User: The target is antibiotic biosynthesis monooxygenase from Chitinolyticbacter: MFSQIVQFRLLAATEVDHFEALIDEMIAWLRAQPGFAGYQLFRAGRDGIDLIHWHDEAGCRASLAAFIETRLAQVLMALCEPQCNSFFGACRRWNGGTSLLLRQD

The starting antibody Fv, numbered sequentially along each chain, is: VH: QVQLVQSGAEVKKPGASVKVSCKASGYTFTDYDMNWVRQAPGQGLEWIGVILPREDLPWLDQKFKDRVTITVDKSTSTAYMELSSLRSEDTAVYYCARLASSTGALDYWGQGTLVTVSS VL: EIVLTQSPATLSLSPGERATLSCRASESSLDGYPLKINWFQQKPGQPPKLLIHATSKLESGVPSRFSGSGSGTDFTLTISSLEPEDFAVYFCQQRFFIMKTFGGGTKVEIK

Predicted structure:
């Protein structure tokens, strides 16, 4: 499993319901991509962290390179403050139930 | 045929504001982002910001966020950029430019609008 | 944030010579996305004209003497044999989502 983790902050003017509706559209897009393994969104007020899980790094990089070209990606970025932090990494240790983080159908 | 036609040259005093228009034709206005770029005399290109016209969502470079307002009028297919609190260093040619979503590139540019700020 | 440094600032050449223009990025990627560079030509009194998108893809109507290449931090615009109409200023540009950054430009002038 290889994951992208993004820390972001919504603009004060962003309507949360609008943002989360666009997140639902993004999840639909991600589910169509080869090697997509799961998505998690955490929010505390305007602060957020999302995690996109992939079977491998190649699938992650290819799908996200395609995502950045979409209209949806542009709109999502326009709803957030310009600074965000991204992390990309392989899962090296996991100790928990298989149903918690990694759902494989 | 894609065209971006901008408003005419402006001469302004320091502290004033200027509003530049960009009328688009030959394509579906709401399908492409509209960018604003300026060029001071003899200088390079400086990105100011963009508006997503379908969503009416502007995004500005940090250095301009307090002085620039970008808007659209969908009914006339026209984008506007307003720069306030003008200084002499704001003297530049101001361009609108369309982003091709398929290529991620600024493929069509307006003719430019010279804004001169002098006392 | 990415800074694009173009070199040289001025390139003095004769018609028929090969021009090699450099664009160097301050980082090889933004948030794990590899950089893609666009190239523009600008003649006096005219808006910029797009020549190349996505580092190496030639725009329709642009002569085949223009080519782009590069990866990582180093990108190049090459004009294989300069024509009189090629003496202009050239800008590289990078895009990350909605954000755009231009290089400072390289002026190609008659020697």
């Amino acid at each position: 499993m290889f994951s992208q983790i993004v820390q972001f902050r919504l603009l004060a003017a962003t309507e949360v319901d609008h943002f989360e509706a666009l997140i639902d559209e993004m999840i639909a897009w991600l589910r169509a991509q080869p090697g997509f393994a799961g998505y998690q969104l955490f929010r505390a007020g305007r602060d957020g962290i999302d995690l996109i899980h992939w079977h491998d790094e190649a699938g992650c990089r290819a799908s996200l390179a395609a995502f950045i070209e979409t209209r949806l990606a542009q709109v999502l970025m326009a709803l957030c403050e310009p600074q965000c932090n991204s992390f990309f990494g392989a899962c090296r240790r996991w100790n928990g139930g298989t149903s918690l983080l990694l759902r494989q159908d | 045929q894609v065209q971006l036609v901008q408003s005419g040259a402006e001469v302004k005093k320091p502290g004033a504001s200027v509003k530049v228009s960009c009328k688009a034709s030959g394509y579906t206005f709401t399908d492409y982002d509209m960018n604003w770029v300026r060029q001071a005399p003899g200088q390079g290109l400086e990105w100011i910001g963009v508006i997503l016209p379908r969503e009416d969502l502007p995004w500005l470079d940090q250095k301009f966020k307090d002085r620039v307002t970008i808007t659209v009028d969908k009914s006339t297919s026209t984008a506007y950029m307003e720069l306030s609190s003008l200084r002499s260093e704001d003297t530049a040619v101001y361009y609108c430019a369309r982003l091709a979503s398929s290529t991620g590139a600024l493929d069509y540019w307006g003719q430019g609008t010279l804004v001169t700020v002098s006392s | 944030e990415i800074v694009l440094t173009q070199s040289p600032a001025t390139l003095s050449l004769s018609p028929g010579e090969r021009a090699t223009l450099s664009c160097r990025a301050s980082e090889s990627s933004l948030d794990g996305y590899p950089l893609k560079i666009n190239w523009f030509q600008q003649k006096p009194g005219q808006p910029p004209k797009l020549l190349i998108h996505a580092t190496s893809k030639l725009e329709s109507g642009v002569p085949s003497r223009f080519s782009g290449s590069g990866s990582g931090t180093d990108f190049t615009l090459t004009i294989s044999s300069l024509e009189p109409e090629d003496f202009a200023v050239y800008f590289c540009q990078q895009r990350f989502f909605i954000m755009k950054t231009f290089g400072g430009g390289t002026k190609v002038e008659i020697k």

Advisor: All structures and binding outcomes here are computed predictions, not measurements.

User: If the VH P53Q, VL F97V variant is made, does it lose grip on the target?

Advisor: Yes, its predicted grip loosens. VH P53 only grazes target R71, while VL F97 in CDR-L3 lies against the target's helical I68, A73 and M77. The variant has no reliable pose. Valine may be too short for that hydrophobic patch, though losing proline could also reshape CDR-H2.

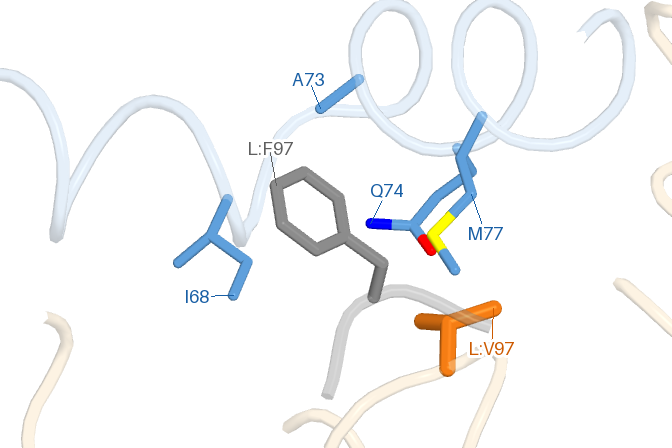
VL F97V overlaid on the earlier pose, with the old side chain gray, the new one orange, and target I68, A73, Q74 and M77 blue. In every panel, a dashed line is a polar contact in that particular model; some don't hold up in repeat predictions, and the text doesn't count them.

User: With VH D33Y and VL Y33I, is the complex more or less stable?

Advisor: Less stable, as modelled. VH D33 forms a salt bridge with target R71, and VL Y33 hydrogen-bonds to target Q4 while resting on L64 and I68. The new contacts are uncertain, so the cost could come from losing the charge, the ring or both.

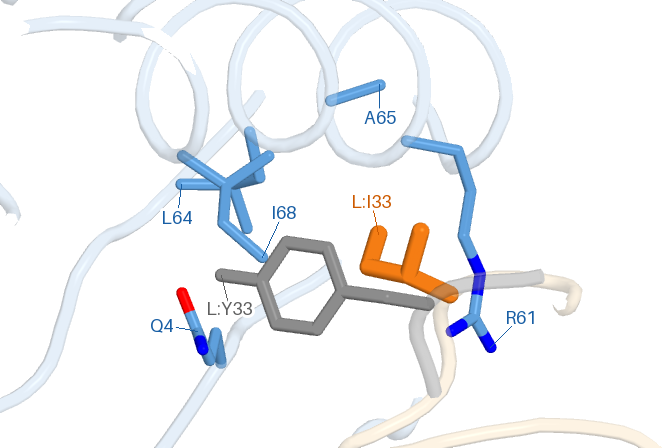
VL Y33I overlaid on the earlier pose, near target Q4, L64 and I68.

User: Are VH L57V and VL K36P predicted to strengthen or weaken binding?

Advisor: To weaken it. VH L57 sits against target A78 and L79, and VL K36 just brushes target E69. No dependable pose emerges. Valine may fall short of leucine's reach, or proline may distort CDR-L1.

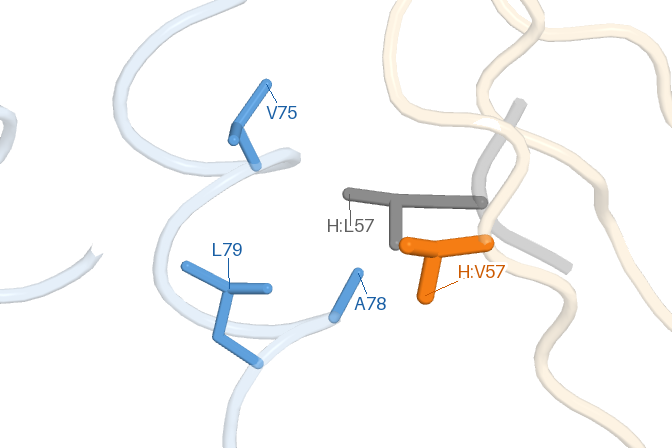
VH L57V beside target V75, A78 and L79.

User: Explain briefly how VL F96T changes binding.

Advisor: It erodes predicted binding. VL F96 hardly touches target M77, and the variant cannot be placed confidently, so contacts don't explain the loss. The ring may help support CDR-L3.

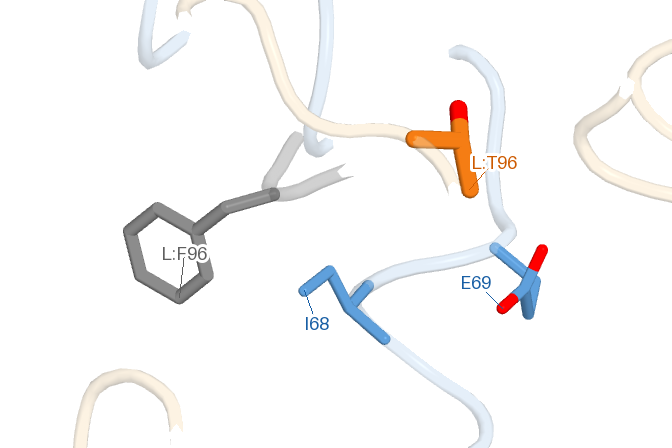
VL F96T overlaid on the earlier pose, with target I68 and E69.

User: Does a design with VH W59L and VL G32D lose grip?

Advisor: Yes, its computed grip slackens. VH W59 spreads across target M77, A78, C80, E81 and P82, and the VL G32 backbone hydrogen-bonds to target R61. The new arrangement is unresolved. Leucine probably covers less of that broad surface, and aspartate may restrict a backbone that glycine leaves flexible.

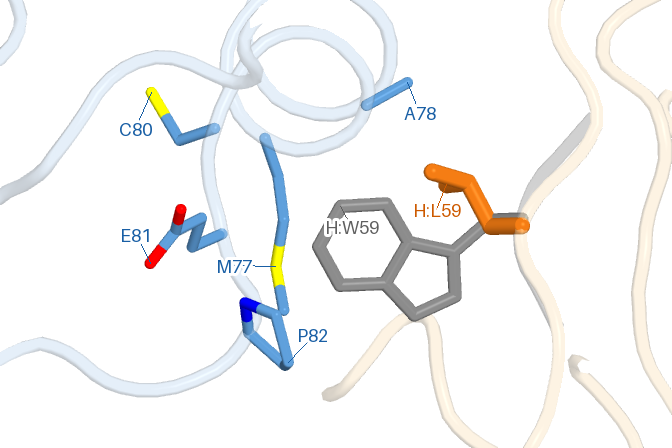
VH W59L overlaid on the earlier pose, beside target M77, A78 and P82.

User: If VL F97Y and VL M99R go in, is the complex more or less stable?

Advisor: It is predicted to be less stable. Both original residues lean on target M77, and VL F97 also meets target I68 and A73. There is no trustworthy pose, but a hydroxyl and a positive charge plausibly suit this greasy surface poorly, since burying polar groups strips them of water.

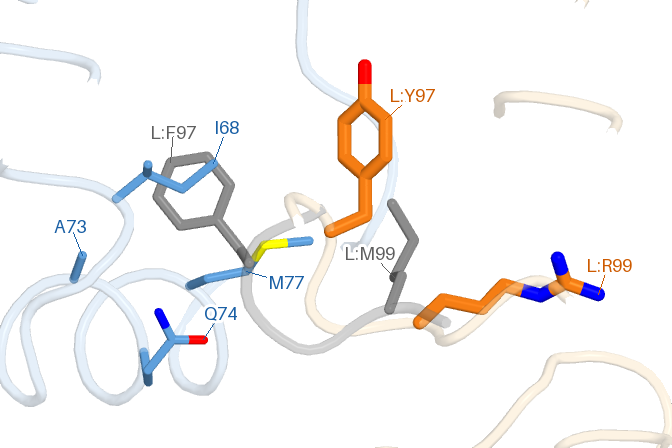
VL F97Y and M99R overlaid on the earlier pose, near target I68, A73 and M77.

User: Is VL I98L expected to strengthen or weaken binding?

Advisor: It is expected to strengthen it, and this design becomes the incumbent. Leucine keeps isoleucine's contacts with target Q74, M77 and A78. Its backbone hydrogen bond to Q74 drops out, as do the bonds from VL G32, Y33 and R95 to target R61, Q4 and Q74, respectively. The contacts therefore don't explain the gain. Moving the side chain's branch outward may give a better fit.

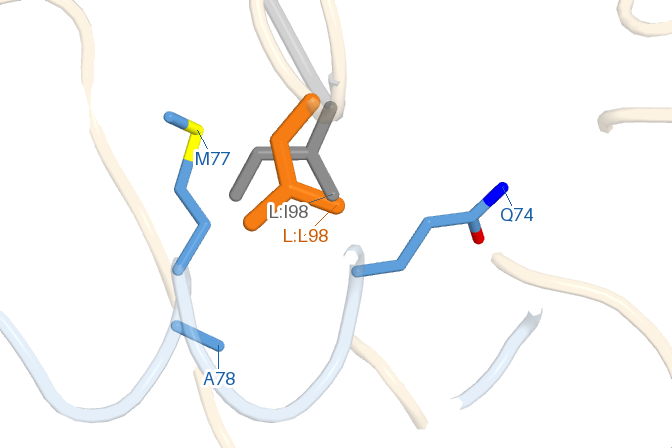
VL I98L against target Q74, M77 and A78.

User: How does adding VH L52N change binding?

Advisor: It sharply erodes modelled binding. In the incumbent, this CDR-H2 leucine nestles against target R71 and V75. Asparagine gives no reliable pose. It is similar in size but polar, which suggests that hydrophobic character matters here.

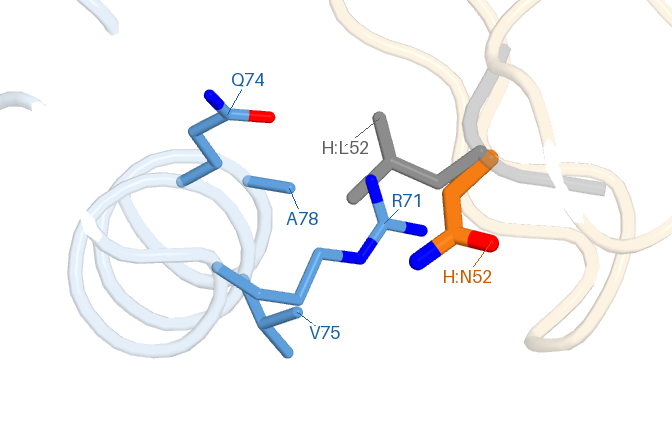
VH L52N overlaid on the earlier pose, near target R71, Q74 and V75.

User: Do VH E55P and VH P58R loosen the grip?

Advisor: Yes, the predicted grip is far looser. VH E55 pairs with target R71 and touches V75, whereas VH P58 only skims target A78. The variant's placement is uncertain. Losing the salt bridge is one likely cost, and relocating a proline within CDR-H2 may be another.

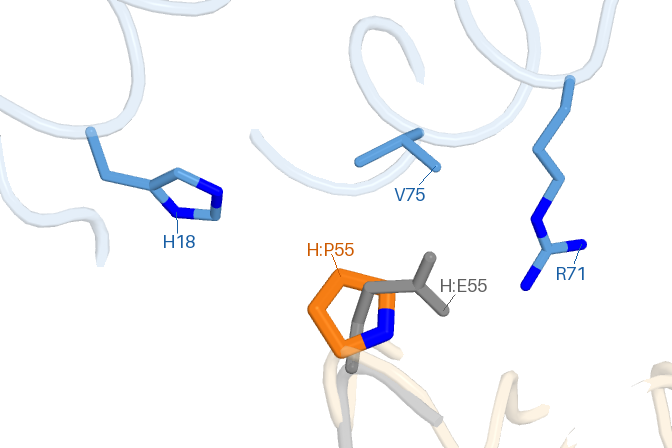
VH E55P overlaid on the earlier pose, with target H18, R71 and V75.

User: Do VH D33E and VL Y33S make the complex more or less stable?

Advisor: Much less stable, by prediction. In the incumbent, VH D33 pairs with target R71, while VL Y33 covers target L64, A65 and I68 and hydrogen-bonds to the L64 backbone. The new contacts are unknown. Serine cannot supply a ring's surface, and glutamate keeps the charge but may misplace it.

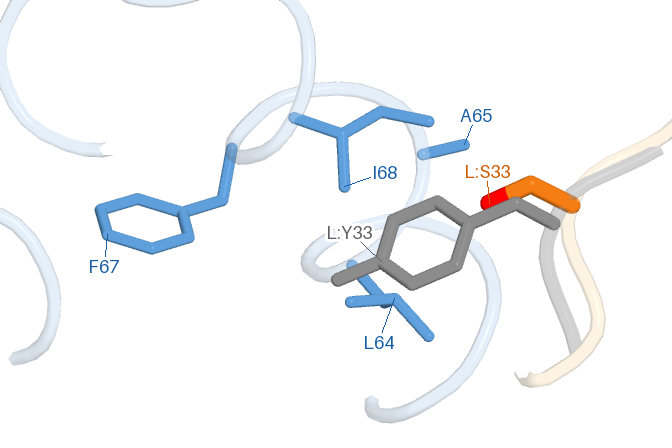
VL Y33S beside target L64, A65 and I68.

User: Should VH L57T with VL G32H strengthen or weaken binding?

Advisor: The pair is predicted to weaken it greatly. VH L57 contacts target A78 and L79, while VL G32 now only grazes target R61. No firm pose results. Both designs that shorten VH L57 lose ground, but so do both that replace VL G32, so either position could matter.

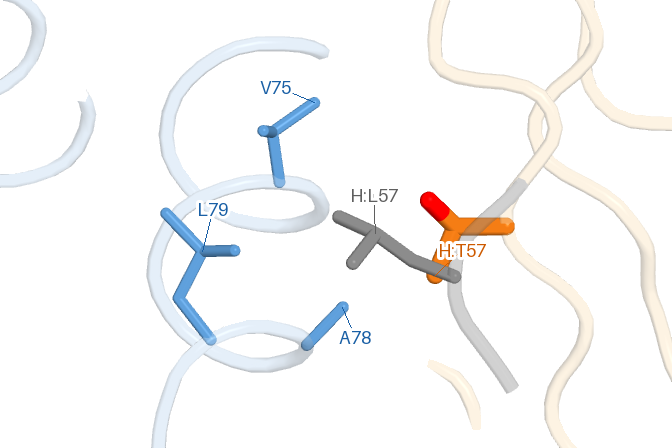
VH L57T near target V75, A78 and L79.

User: What do VH L99F and VL D31N do to binding?

Advisor: They boost predicted binding and join VL I98L in the incumbent. VH L99 in CDR-H3 has no steady target contact, whereas phenylalanine just reaches target Q74. VL D31 hydrogen-bonds to target S86, and asparagine instead rests against C84. The ring may brace its loop, or the neutral amide may suit that surface, but their effects cannot be separated.

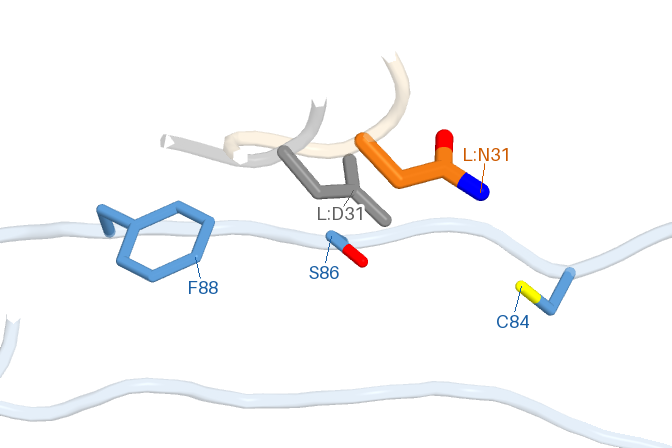
VL D31N with target C84, S86 and F88.

User: Does the VH T30R, VH E55R variant lose grip?

Advisor: Yes, its modelled grip loosens drastically. VH T30 lightly touches target R71, and VH E55 forms a salt bridge with it. Although the pose is unresolved, removing that acid and adding two positive charges nearby probably turns attraction into repulsion.

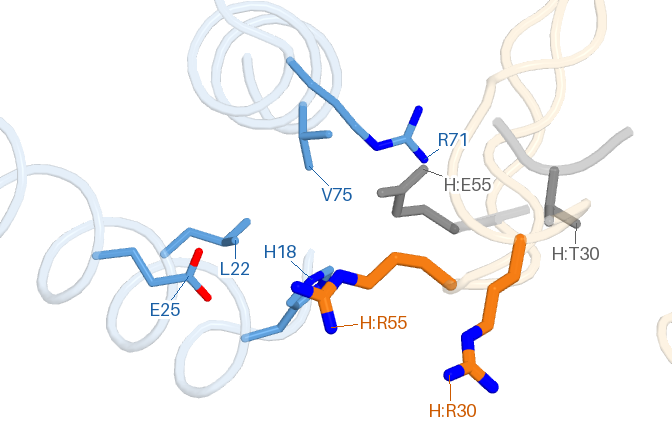
VH E55R and T30R with target H18, E25, R71 and V75.

User: With VH S101F and VL F96Y, is the complex more or less stable?

Advisor: More stable in the prediction, so both are carried forward. VH S101 barely reaches target E69 and Q74, but phenylalanine lies against T70, R71 and Q74. VL Y96 stays peripheral, brushing target I68 and M77 as before, plus C84. Elsewhere, VH R54 replaces VH L52 against target R71, and VL F97 gains target F67. The added CDR-H3 surface is a plausible cause, though neither mutation is tested alone.

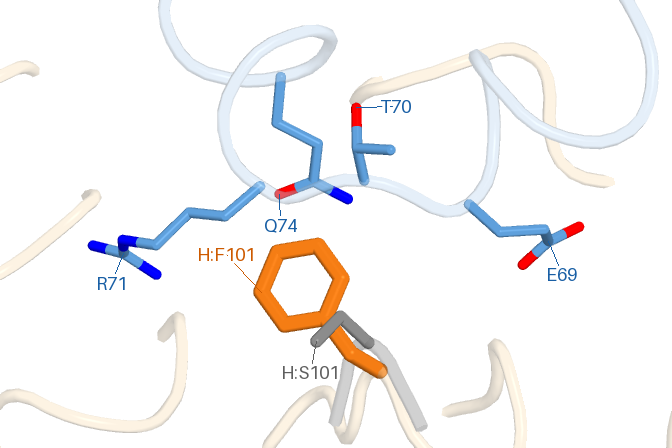
VH S101F beside target T70, R71 and Q74.

User: Are VH D31F and VL Y33H predicted to strengthen or weaken binding?

Advisor: To weaken it severely. VH D31 grazes target R71, and phenylalanine finds no lasting contact. VL Y33 lies on target L64 and I68, while histidine meets A65 and I68. The smaller, more polar ring may cover this helix poorly, and losing an acid near target R71 may also hurt.

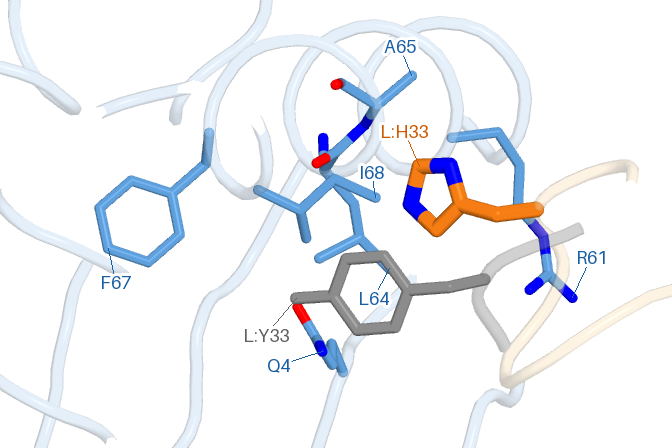
VL Y33H near target L64, A65 and I68.

User: Explain how VH P58R and VH T103S change binding.

Advisor: They leave predicted binding about as is, and the incumbent stays. Neither position steadily contacts the target before or after, which may explain the tolerance. Elsewhere, VH W59 picks up target C80, and VL F97 trades target F67 for Q74.

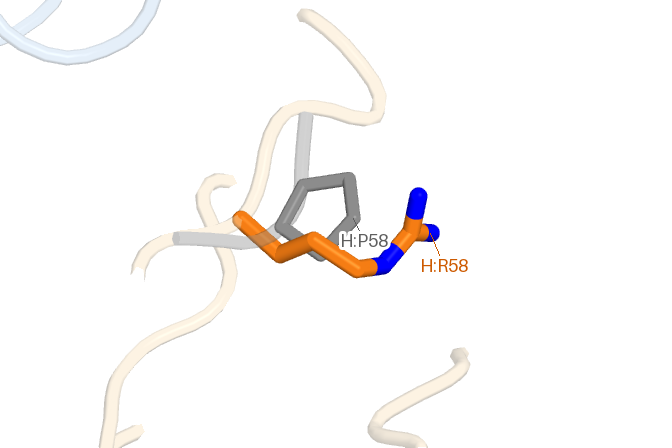
VH P58R, with no target residue close enough to draw.

User: Do VH R54E and VL M99I cost any grip?

Advisor: No, the computed grip is about the same, so neither is kept. VH R54 presses against target R71 despite their like charges, while glutamate scarcely touches it. VL I99 meets target M77 more fully than methionine does. Relief of repulsion may be offset by lost packing, though the pairing obscures each effect.

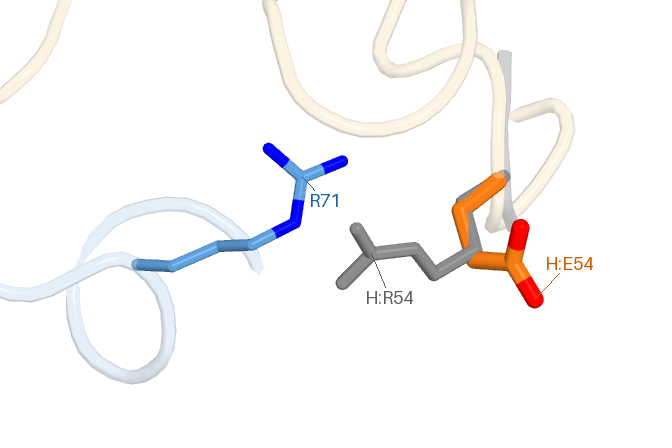
VH R54E beside target R71.

User: If VL P34V and VL M99I go in, is the complex more or less stable?

Advisor: More stable, as modelled, and both are kept. Neither proline nor valine at VL 34 holds a target contact. Isoleucine again firms up a glancing contact with target M77, and VL F97 adds target Q74. Since VL M99I brings no net gain alongside VH R54E, its partner seems to matter. Valine might help indirectly by letting CDR-L1 relax.

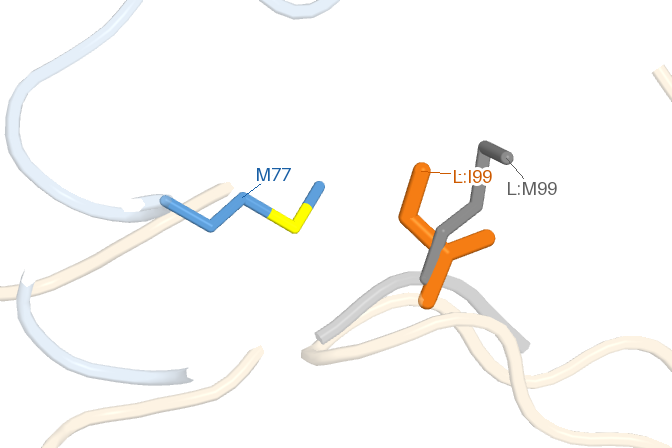
VL M99I against target M77.

User: Which design is best overall?

Advisor: The current incumbent, which has a confidently modelled interface and is predicted to bind far better than the start. It carries VH L99F and S101F with VL D31N, P34V, F96Y, I98L and M99I: VH: QVQLVQSGAEVKKPGASVKVSCKASGYTFTDYDMNWVRQAPGQGLEWIGVILPREDLPWLDQKFKDRVTITVDKSTSTAYMELSSLRSEDTAVYYCARFAFSTGALDYWGQGTLVTVSS VL: EIVLTQSPATLSLSPGERATLSCRASESSLNGYVLKINWFQQKPGQPPKLLIHATSKLESGVPSRFSGSGSGTDFTLTISSLEPEDFAVYFCQQRYFLIKTFGGGTKVEIK

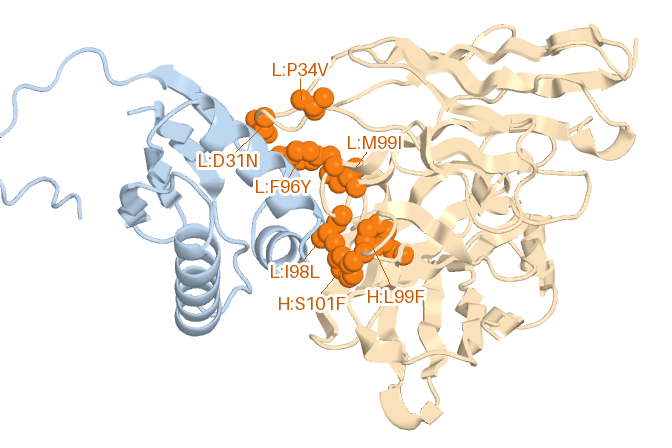
The whole final complex, with the target pale blue, the binder pale orange and side chains that differ from the start as orange spheres.

User: What does this target want from a binder?

Advisor: The predictions favor hydrophobic cover along its helical surface. VL Y33 lies on target L64 and I68, VL F97 spans target F67, I68, A73, Q74 and M77, and VL L98 and I99 close around target M77. From CDR-H2, VH L52 meets target V75, VH L57 meets target A78 and L79, and VH W59 covers target M77, A78 and P82.

Around target R71, they favor acids, VH D33 and E55, with the ring of VH F101 alongside. An aromatic residue also appears useful at VL 96 despite little direct contact. The clearest evidence concerns leucine at VH 52 and VL 98 and the ring at VL 96, since the other preferences rest on paired mutations.

The predictions argue against adding positive charge near target R71, putting polar groups on the hydrophobic patches, shrinking the aromatic and leucine contacts, or replacing VL G32.